A proline in a loop is the most distinctive feature of this site. It stands beside a mostly nonpolar strand surface, and several parts of the binder meet there. The target is an anti-anti-sigma factor from Saccharopolyspora, possibly one domain of it. Proteins of this family bind anti-sigma factors and so help control transcription. The binder is a nanobody of 119 residues.

Target sequence: MVSNADSPGPVPPQRGGSRRAPGPAPGALRVRVFQPGEGVVVVQVEGELDLAARNLLTGPLNEQLEAAVTVLVLDLSHVTFINSEGAAALVEARRLAEGRRTELVLVSSRAVDRLLRLLELTGRFNYAAREESSAR

Starting binder sequence: QVQLVESGGGLVQAGGSLRLSCAASGIISSILLMGWYRQAPGKERELVAGIVMLSSVTYYADSVKGRFTISRDNAKNTVYLQMNSLKPEDTAVYYCAAFNRFELDYKYWGQGTQVTVSS

Modelled complex:
């Protein structure tokens, strides 16, 4: 069940070698950052990606993109709901990554794939760990 | 569990080439990243090169760009590091690593393979 009526609360800060936060309330966005090595970062996003979550995601993404990483993997595989504001956050992330010469790679989910297809944005991103067959 | 087995290390003259291989086995369907790290005596382990699985996206440490190439076999589960124009400062134990996308704070490591570059 996916809904943006339960806007998420603040997401705890996370870094490489991260501490996994407890599962959030329904609809809460959770962001974890992991750095496998210099120049590469994975940002894992869990929950619902809507307007409130967009604001919570923007800070961590900007921090990573300003750190001159070469590759940013945005793991959306645990995103259960996304709306047009969430999609706008992804487009903004792509724009910022291009400006920093960072390769942005998405790990998608069914919800994200569906919305990006509806908005005709699927071709705007690079994807990893995603085949036509569902991961669910 | 994921198991990683490196091969291809050895002794080579400066300017020479080596090709390292890393074969992965076990529960590999959720591996997000595979890559190579190295550790020279008295130094910390450092990233050399990596590949984002199923995406063709690769990344390299500045010290090896243009000389090293990471690739993977389309039949899957094996990642290669082609090392050209080797320098004595490339001497290290080279380790393969894999990151599971569900447990990103946990890395799988191979046993390491020694690369020695003589001047």
């Amino acid at each position: 069940m996916v809904s943006n009526a339960d806007s998420p609360g603040p997401v705890p800060p996370q870094r490489g070698g991260s501490r996994r936060a407890p599962g959030p309330a329904p609809g809460a966005l959770r962001v974890r950052v992991f750095q496998p090595g210099e120049g590469v970062v994975v940002v894992q996003v869990e929950g619902e990606l809507d307007l409130a979550a967009r604001n919570l995601l923007t800070g961590p993404l900007n921090e990573q993109l300003e750190a001159a990483v070469t590759v940013l993997v945005l793991d959306l595989s645990h995103v259960t709901f996304i709306n047009s504001e969430g999609a706008a956050a992804l487009v903004e992330a792509r724009r910022l990554a291009e400006g920093r010469r960072t390769e942005l790679v998405l790990v998608s989910s069914r919800a994200v794939d569906r919305l990006l297809r509806l908005l005709e944005l699927t071709g705007r991103f690079n994807y990893a760990a995603r085949e036509e067959s569902s991961a669910r | 569990q994921v198991q990683l087995v490196e091969s291809g290390g050895g002794l080579v003259q400066a300017g020479g080439s080596l090709r390292l291989s890393c074969a992965a086995s076990g529960i590999i369907s959720s591996i997000l990243l595979m890559g190579w790290y190295r550790q020279a005596p008295g130094k910390e382990r450092e990233l050399v090169a990596g590949i984002v699985m199923l995406s063709s996206v690769t990344y390299y440490a500045d010290s090896v760009k243009g000389r090293f190439t990471i690739s993977r076999d389309n039949a899957k589960n094996t990642v290669y590091l082609q090392m050209n124009s080797l320098k004595p400062e490339d001497t290290a134990v080279y380790y393969c690593a894999a990151f599971n996308r569900f447990e990103l704070d946990y890395k799988y490591w191979g046993q390491g393979t020694q690369v020695t570059v003589s001047s």

Residues are numbered sequentially along each chain, not by an antibody scheme. The proline is the target's P36. In the starting design, the binder's L33 and F99 pack against it, while the side chains of Y37 and K107 hydrogen-bond to its backbone. Beyond it lie the target's F34, V40, V42, V71, V73 and V105, a surface that mostly offers nonpolar contact, with charged residues such as R32, E103 and E131 around it.

All the structures and binding outcomes here come from computation; none has been measured. Each variant is compared with the parent sequence, meaning the best design so far. Try to answer each question before reading on.

### L54H, S55L and V57K

Is the triple variant L54H, S55L, V57K expected to be affinity-enhancing or affinity-reducing? All three mutations fall in CDR2 of the starting design. L54 packs on the target's A129, S55 on A128, and V57 on V71, E103 and V105.

Prediction: Expected to be strongly reducing, so the parent sequence stays unchanged. The model gives no trustworthy placement for the three new side chains. One plausible cost is K57, which puts a charge where a valine met two target valines, although E103 is also nearby. Because the mutations came together, none can be singled out.

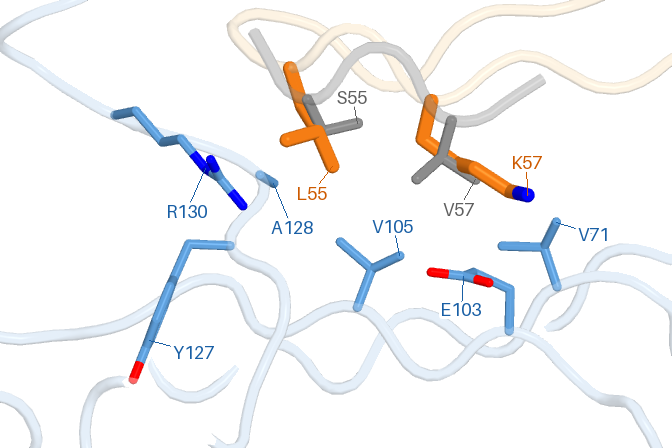
Close-up of S55L and V57K near the target's V71, E103, V105, Y127, A128 and R130, with the old side chains in gray, the new ones in orange and the target's residues in blue. In every panel, a dashed line is a polar contact in that particular model; the discussion ignores those that don't recur across predictions.

### L33F

Where does the L33F variant land relative to the parent sequence? L33 sits in CDR1 and packs on the target's P36.

Prediction: Far above it, and F33 is carried forward. F33 still packs on P36 and now also reaches V40. Elsewhere, Y59 gains G39 but loses V71, and K107 gives up its hydrogen bond to the backbone of P36. The likely reason for the gain is that a larger, aromatic side chain covers more of this nonpolar corner than leucine does.

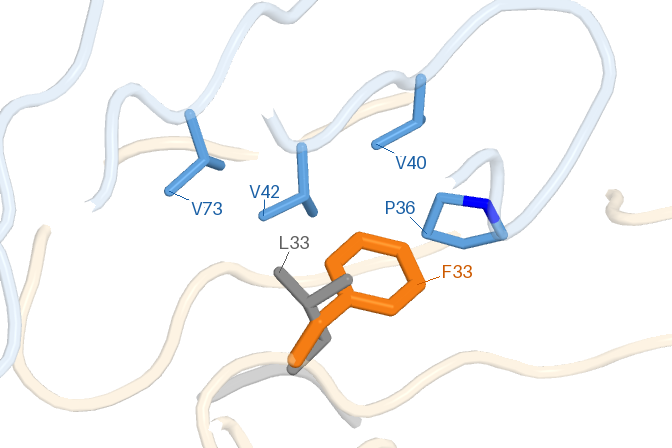
Close-up of L33F with the target's P36, V40, V42 and V73.

### R101L

Give me a call on R101L: keep, cut, or indifferent? R101 is in CDR3. Its backbone hydrogen-bonds to the target's Q44, and its side chain forms a salt bridge with E131.

Prediction: Cut; binding is expected to worsen greatly, and R101 stays in the parent sequence. No dependable position emerges for L101. Leucine has no charge to pair with E131, which may be costly in this particular background.

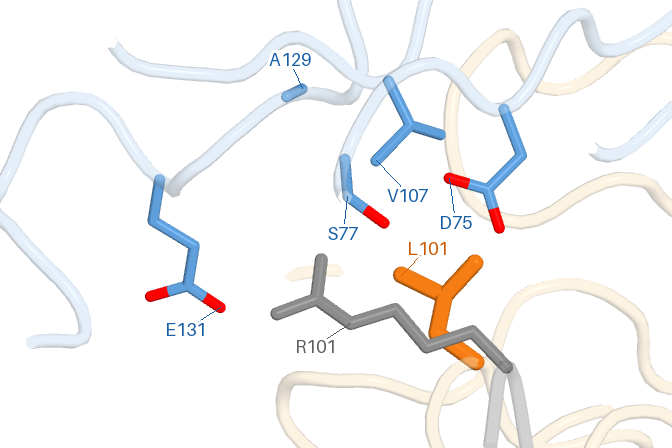
Close-up of R101L with the target's D75, S77, V107, A129 and E131.

### D105S

Does D105S strengthen the binding of the binder to the target? D105, also in CDR3, forms a salt bridge with the target's R32 and packs on F34.

Prediction: No, binding stays about the same, and the parent sequence keeps D105. S105 makes only light contact with F34, and without a charge it cannot keep the salt bridge. The inference is that this charge pair adds little to the predicted affinity.

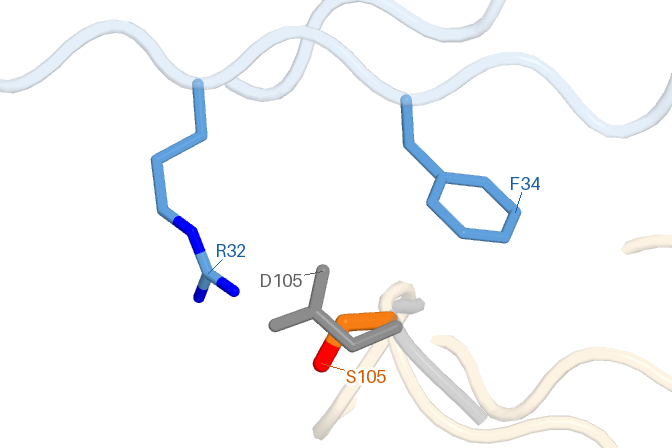
Close-up of D105S with the target's R32 and F34.

### Y59K

Hey, Y59K: good idea or bad idea for binding? Y59 lies at the end of CDR2. In the parent sequence, which carries F33, it packs on the target's G39, V40 and T70.

Prediction: Bad idea; binding is predicted to drop sharply, and Y59 stays. The new lysine has no reliable modelled contacts. It lacks tyrosine's aromatic ring and brings a positive charge to a patch that was making packing contacts, which probably suits it poorly.

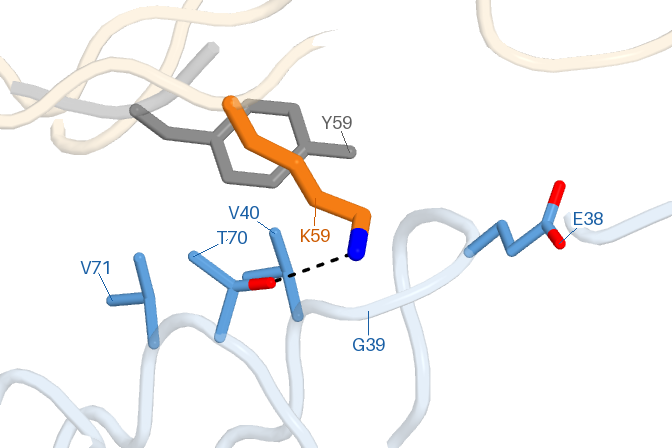
Close-up of Y59K with the target's E38, G39, V40, T70 and V71.

### L54G

What's L54G likely to do to binding? L54 is in CDR2, where its side chain packs on the target's A129.

Prediction: Likely enhance it, by a plain margin, so G54 joins F33 in the parent sequence. G54 has no side chain to pack with and only grazes Y127, A128 and A129. The contacts alone do not explain the gain. They do suggest that leucine's bulk is not needed here.

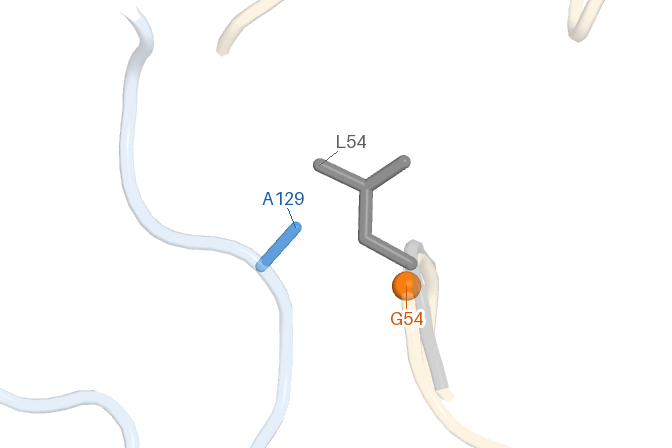
Close-up of L54G with the target's A129.

### S56T

Is S56T expected to be affinity-enhancing or affinity-reducing? S56 is in CDR2, two positions after G54, and has no lasting contact with the target.

Prediction: Expected to be neither, and the parent sequence keeps S56. T56 has no lasting contact either. Threonine is only slightly larger than serine and similarly polar, so a flat result is unsurprising at a position that appears to sit off the interface.

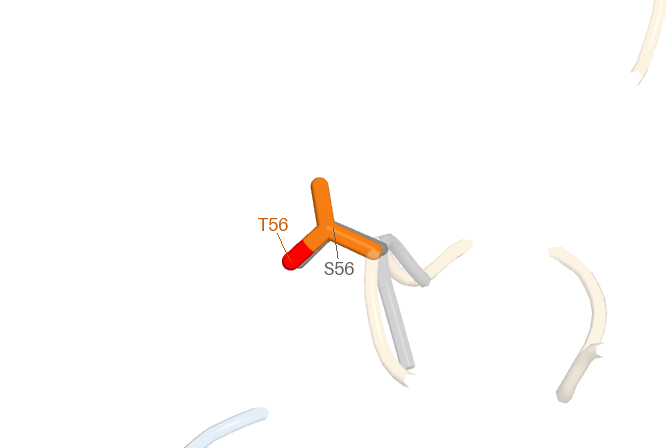
Close-up of S56T, with no target residue close enough to be drawn.

### F99A

Where does the F99A variant land relative to the parent sequence? F99 is near the start of CDR3 and packs on the target's P36, the same proline that F33 meets from CDR1.

Prediction: Far below it, so F99 stays. A99 keeps no steady contact with the target, and the binder's modelled pose shifts. Alanine is probably too small to replace the nonpolar surface that phenylalanine offered to P36.

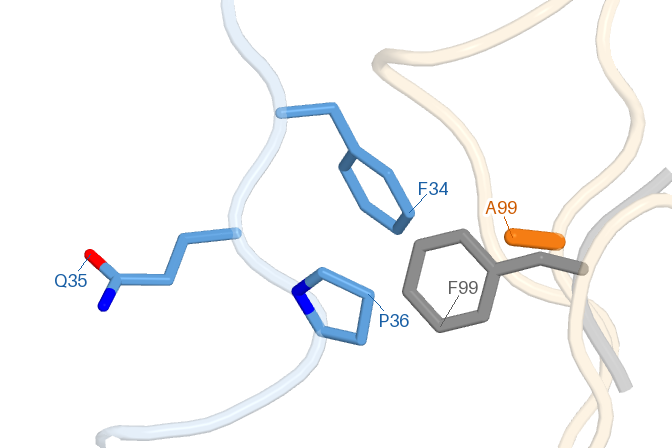
Close-up of F99A with the target's F34, Q35 and P36.

### F99M, R101L and D105E

Give me a call on F99M, R101L and D105E together: keep, cut, or indifferent? All three are CDR3 mutations. F99 packs on the target's P36. R101 packs on E131 and forms a salt bridge with it, while its backbone hydrogen-bonds to Q44. D105 packs on F34.

Prediction: Keep; binding is expected to improve plainly, and all three mutations enter the parent sequence. M99 still packs on P36, L101 now packs on V107, and E105 still packs on F34. F102 loses its contact with H78. The nonpolar pairing of L101 with V107 may help make up for the lost salt bridge. R101L alone was predicted to be far worse in an earlier background, so its effect seems to depend on its surroundings, and the credit cannot be divided.

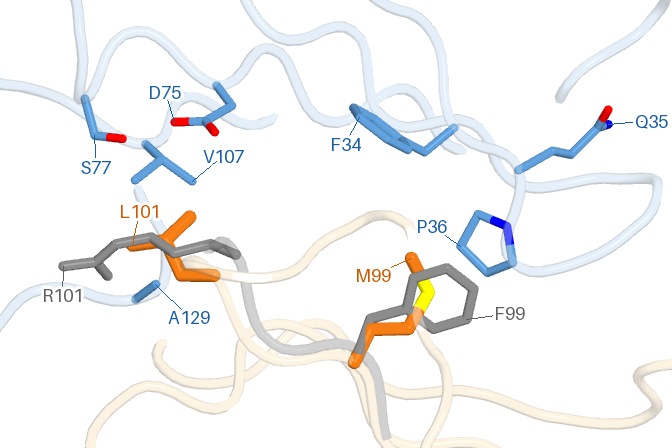
Close-up of F99M and R101L with the target's F34, Q35, P36, D75, S77, V107 and A129.

### S29Y, F33G and E105Q

Does the triple variant S29Y, F33G, E105Q strengthen the binding of the binder to the target? S29 and F33 are in CDR1. S29 only brushes the target's E131, while F33 packs on P36 and V40. In CDR3, E105 packs on F34.

Prediction: No, binding gets much weaker, and the parent sequence is unchanged. None of the three new residues is placed with confidence. Glycine at 33 removes a whole aromatic side chain, which is a likely contributor, but the three effects cannot be separated.

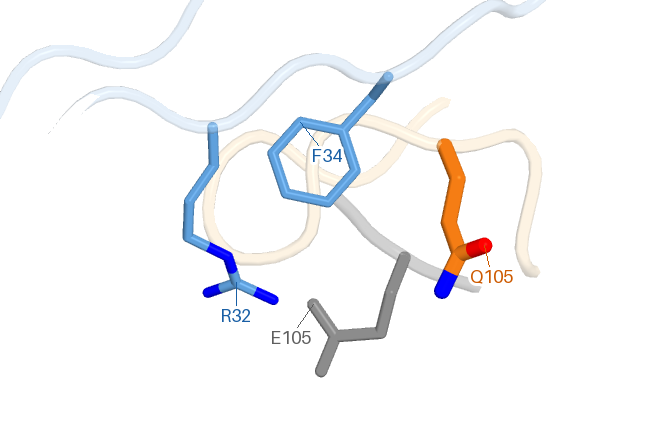
Close-up of E105Q with the target's R32 and F34, the variant laid onto the earlier design's pose.

### L104F

Hey, L104F: good idea or bad idea for binding? L104 is in CDR3 and packs on the target's F34 and Q44.

Prediction: Bad idea; binding is predicted to drop sharply, and L104 stays. Yet the contact list grows: F104 packs on F34, V42, Q44 and D75, and M99 now also touches F34. The contacts therefore do not explain the loss. The larger ring may fit at a cost that a list of neighbors cannot show.

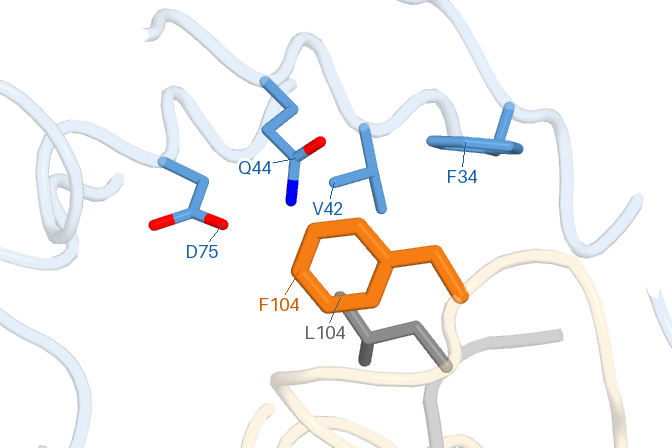
Close-up of L104F with the target's F34, V42, Q44 and D75.

### Y59Q

What's Y59Q likely to do to binding? Y59, in CDR2, packs on the target's G39 and V40 in the current parent sequence.

Prediction: Likely diminish it, and by a large amount, so Y59 stays. The side chain of Q59 hydrogen-bonds to the backbone of E38 and packs on V40 and V71. The pose shifts, and the binder's L47 loses its contact with V40. As with the lysine tried here, the aromatic ring is gone, and the new hydrogen bond apparently does not make up for it.

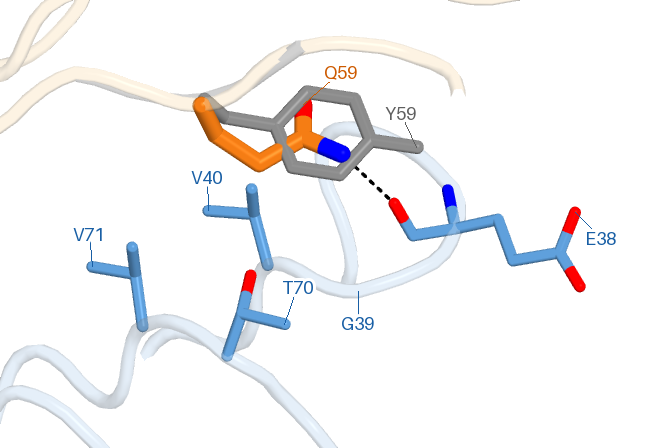
Close-up of Y59Q with the target's E38, G39, V40, T70 and V71, the old binder laid onto the new pose.

### E105S

Is E105S expected to be affinity-enhancing or affinity-reducing? E105 is in CDR3 and packs on the target's F34.

Prediction: Expected to be neither, and the parent sequence keeps E105. S105 still packs on F34. Serine also matched aspartate here earlier, so a negative charge at this position seems to matter little.

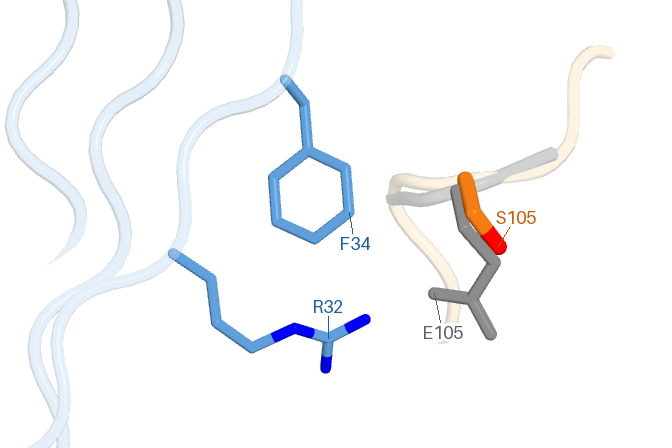
Close-up of E105S with the target's R32 and F34.

### L32S

Where does the L32S variant land relative to the parent sequence? L32 is in CDR1, next to F33, and packs on the target's V42 and V73.

Prediction: Far below it, so L32 stays. The model cannot place S32 with any certainty. Serine is smaller and polar, probably a poor substitute for leucine against two valines.

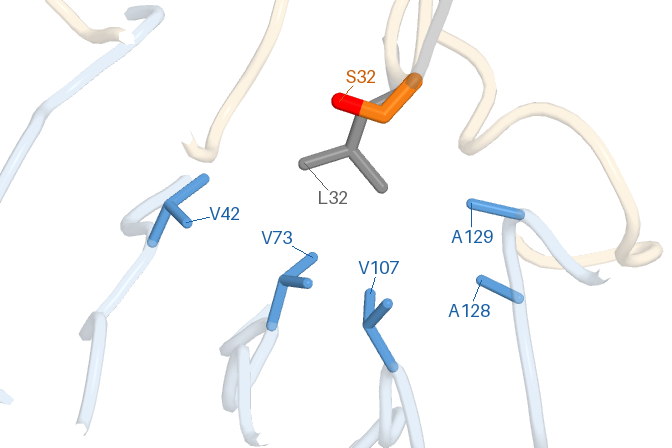
Close-up of L32S with the target's V42, V73, V107, A128 and A129, the variant laid onto the earlier design's pose.

### S29T, V52Y and E105L

Give me a call on S29T, V52Y and E105L together: keep, cut, or indifferent? In CDR1, S29 only brushes the target's E131. In CDR2, V52 packs on V73. In CDR3, E105 packs on F34.

Prediction: Cut; binding is expected to worsen greatly, and the parent sequence is unchanged. The new side chains have no dependable placement. Tyrosine is much larger than valine and may crowd the spot facing V73, but the blame cannot be assigned among three simultaneous mutations.

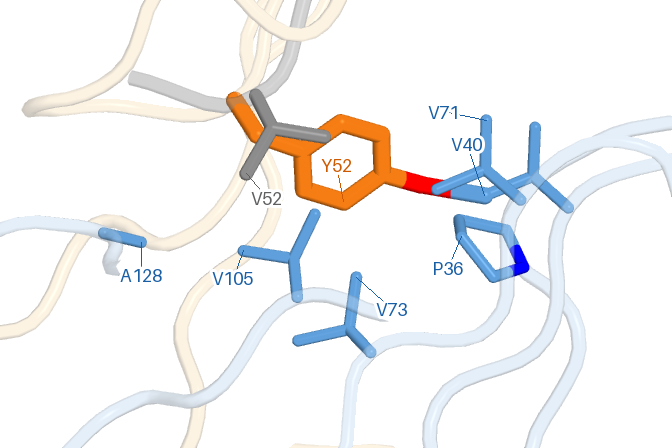
Close-up of V52Y with the target's P36, V40, V71, V73, V105 and A128.

### F33L

Does F33L strengthen the binding of the binder to the target? F33, in CDR1, packs on the target's P36 and V40. This mutation restores the residue of the starting design, now in a different background.

Prediction: No, binding gets much weaker, and F33 stays. L33 keeps P36 but loses V40, and the pose shifts. L32 loses V42, L47 loses V40 and Y59 loses G39, while the binder's D62 comes near the like-charged E38. M99 gains F34 and Y106 gains P36, apparently without making up the difference. Leucine's smaller, non-aromatic side chain again seems to cover this corner less well.

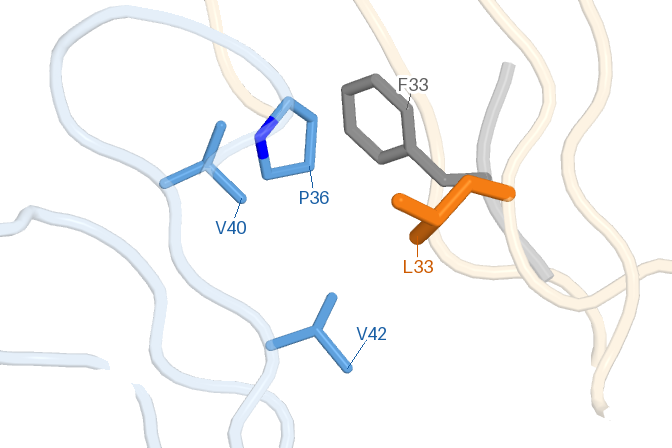
Close-up of F33L with the target's P36, V40 and V42.

### The final design

The overall best is the parent sequence that has stood since F99M, R101L and D105E were added. It differs from the start by L33F, L54G and those three mutations. It is predicted to bind far better than the starting design, with a confidently modelled interface.

Final binder sequence: QVQLVESGGGLVQAGGSLRLSCAASGIISSILFMGWYRQAPGKERELVAGIVMGSSVTYYADSVKGRFTISRDNAKNTVYLQMNSLKPEDTAVYYCAAMNLFELEYKYWGQGTQVTVSS

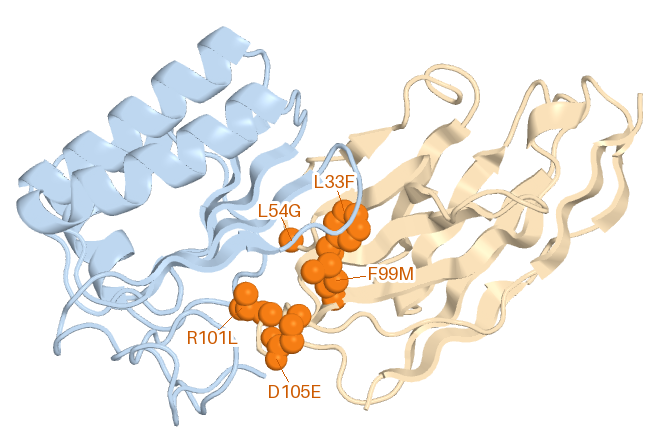
The whole final complex, with the target in pale blue, the binder in pale orange and the side chains that differ from the start as orange spheres.

### What this target wants from a binder

The predictions favor a snug, mostly nonpolar surface. Position 33 wants phenylalanine, which covers P36 and V40; leucine is far worse in both backgrounds tested. Position 32 wants a nonpolar side chain such as leucine against V42 and V73. Position 59 favors tyrosine, since neither lysine nor glutamine replaces it.

In CDR3, position 99 needs nonpolar reach toward P36. Phenylalanine and methionine both appear in good designs, while alanine falls short. Position 104 favors leucine over phenylalanine. Leucine at 101 is favored only alongside M99 and E105, so it is best treated as dependent on context.

Some positions are more forgiving. Aspartate and serine, then glutamate and serine, score alike at 105, and 56 tolerates threonine. Glycine is favored over leucine at 54. V52 and V57 pack on the target's strands and are best left alone, though their replacements were tested only in groups.

What to avoid is polar or charged replacements at 32 and 59, shortened side chains at 33 and 99, and added bulk at 104. Nor should contacts simply be counted: L104F gains neighbors and is predicted to lose affinity, while L54G gives up packing and is predicted to gain it.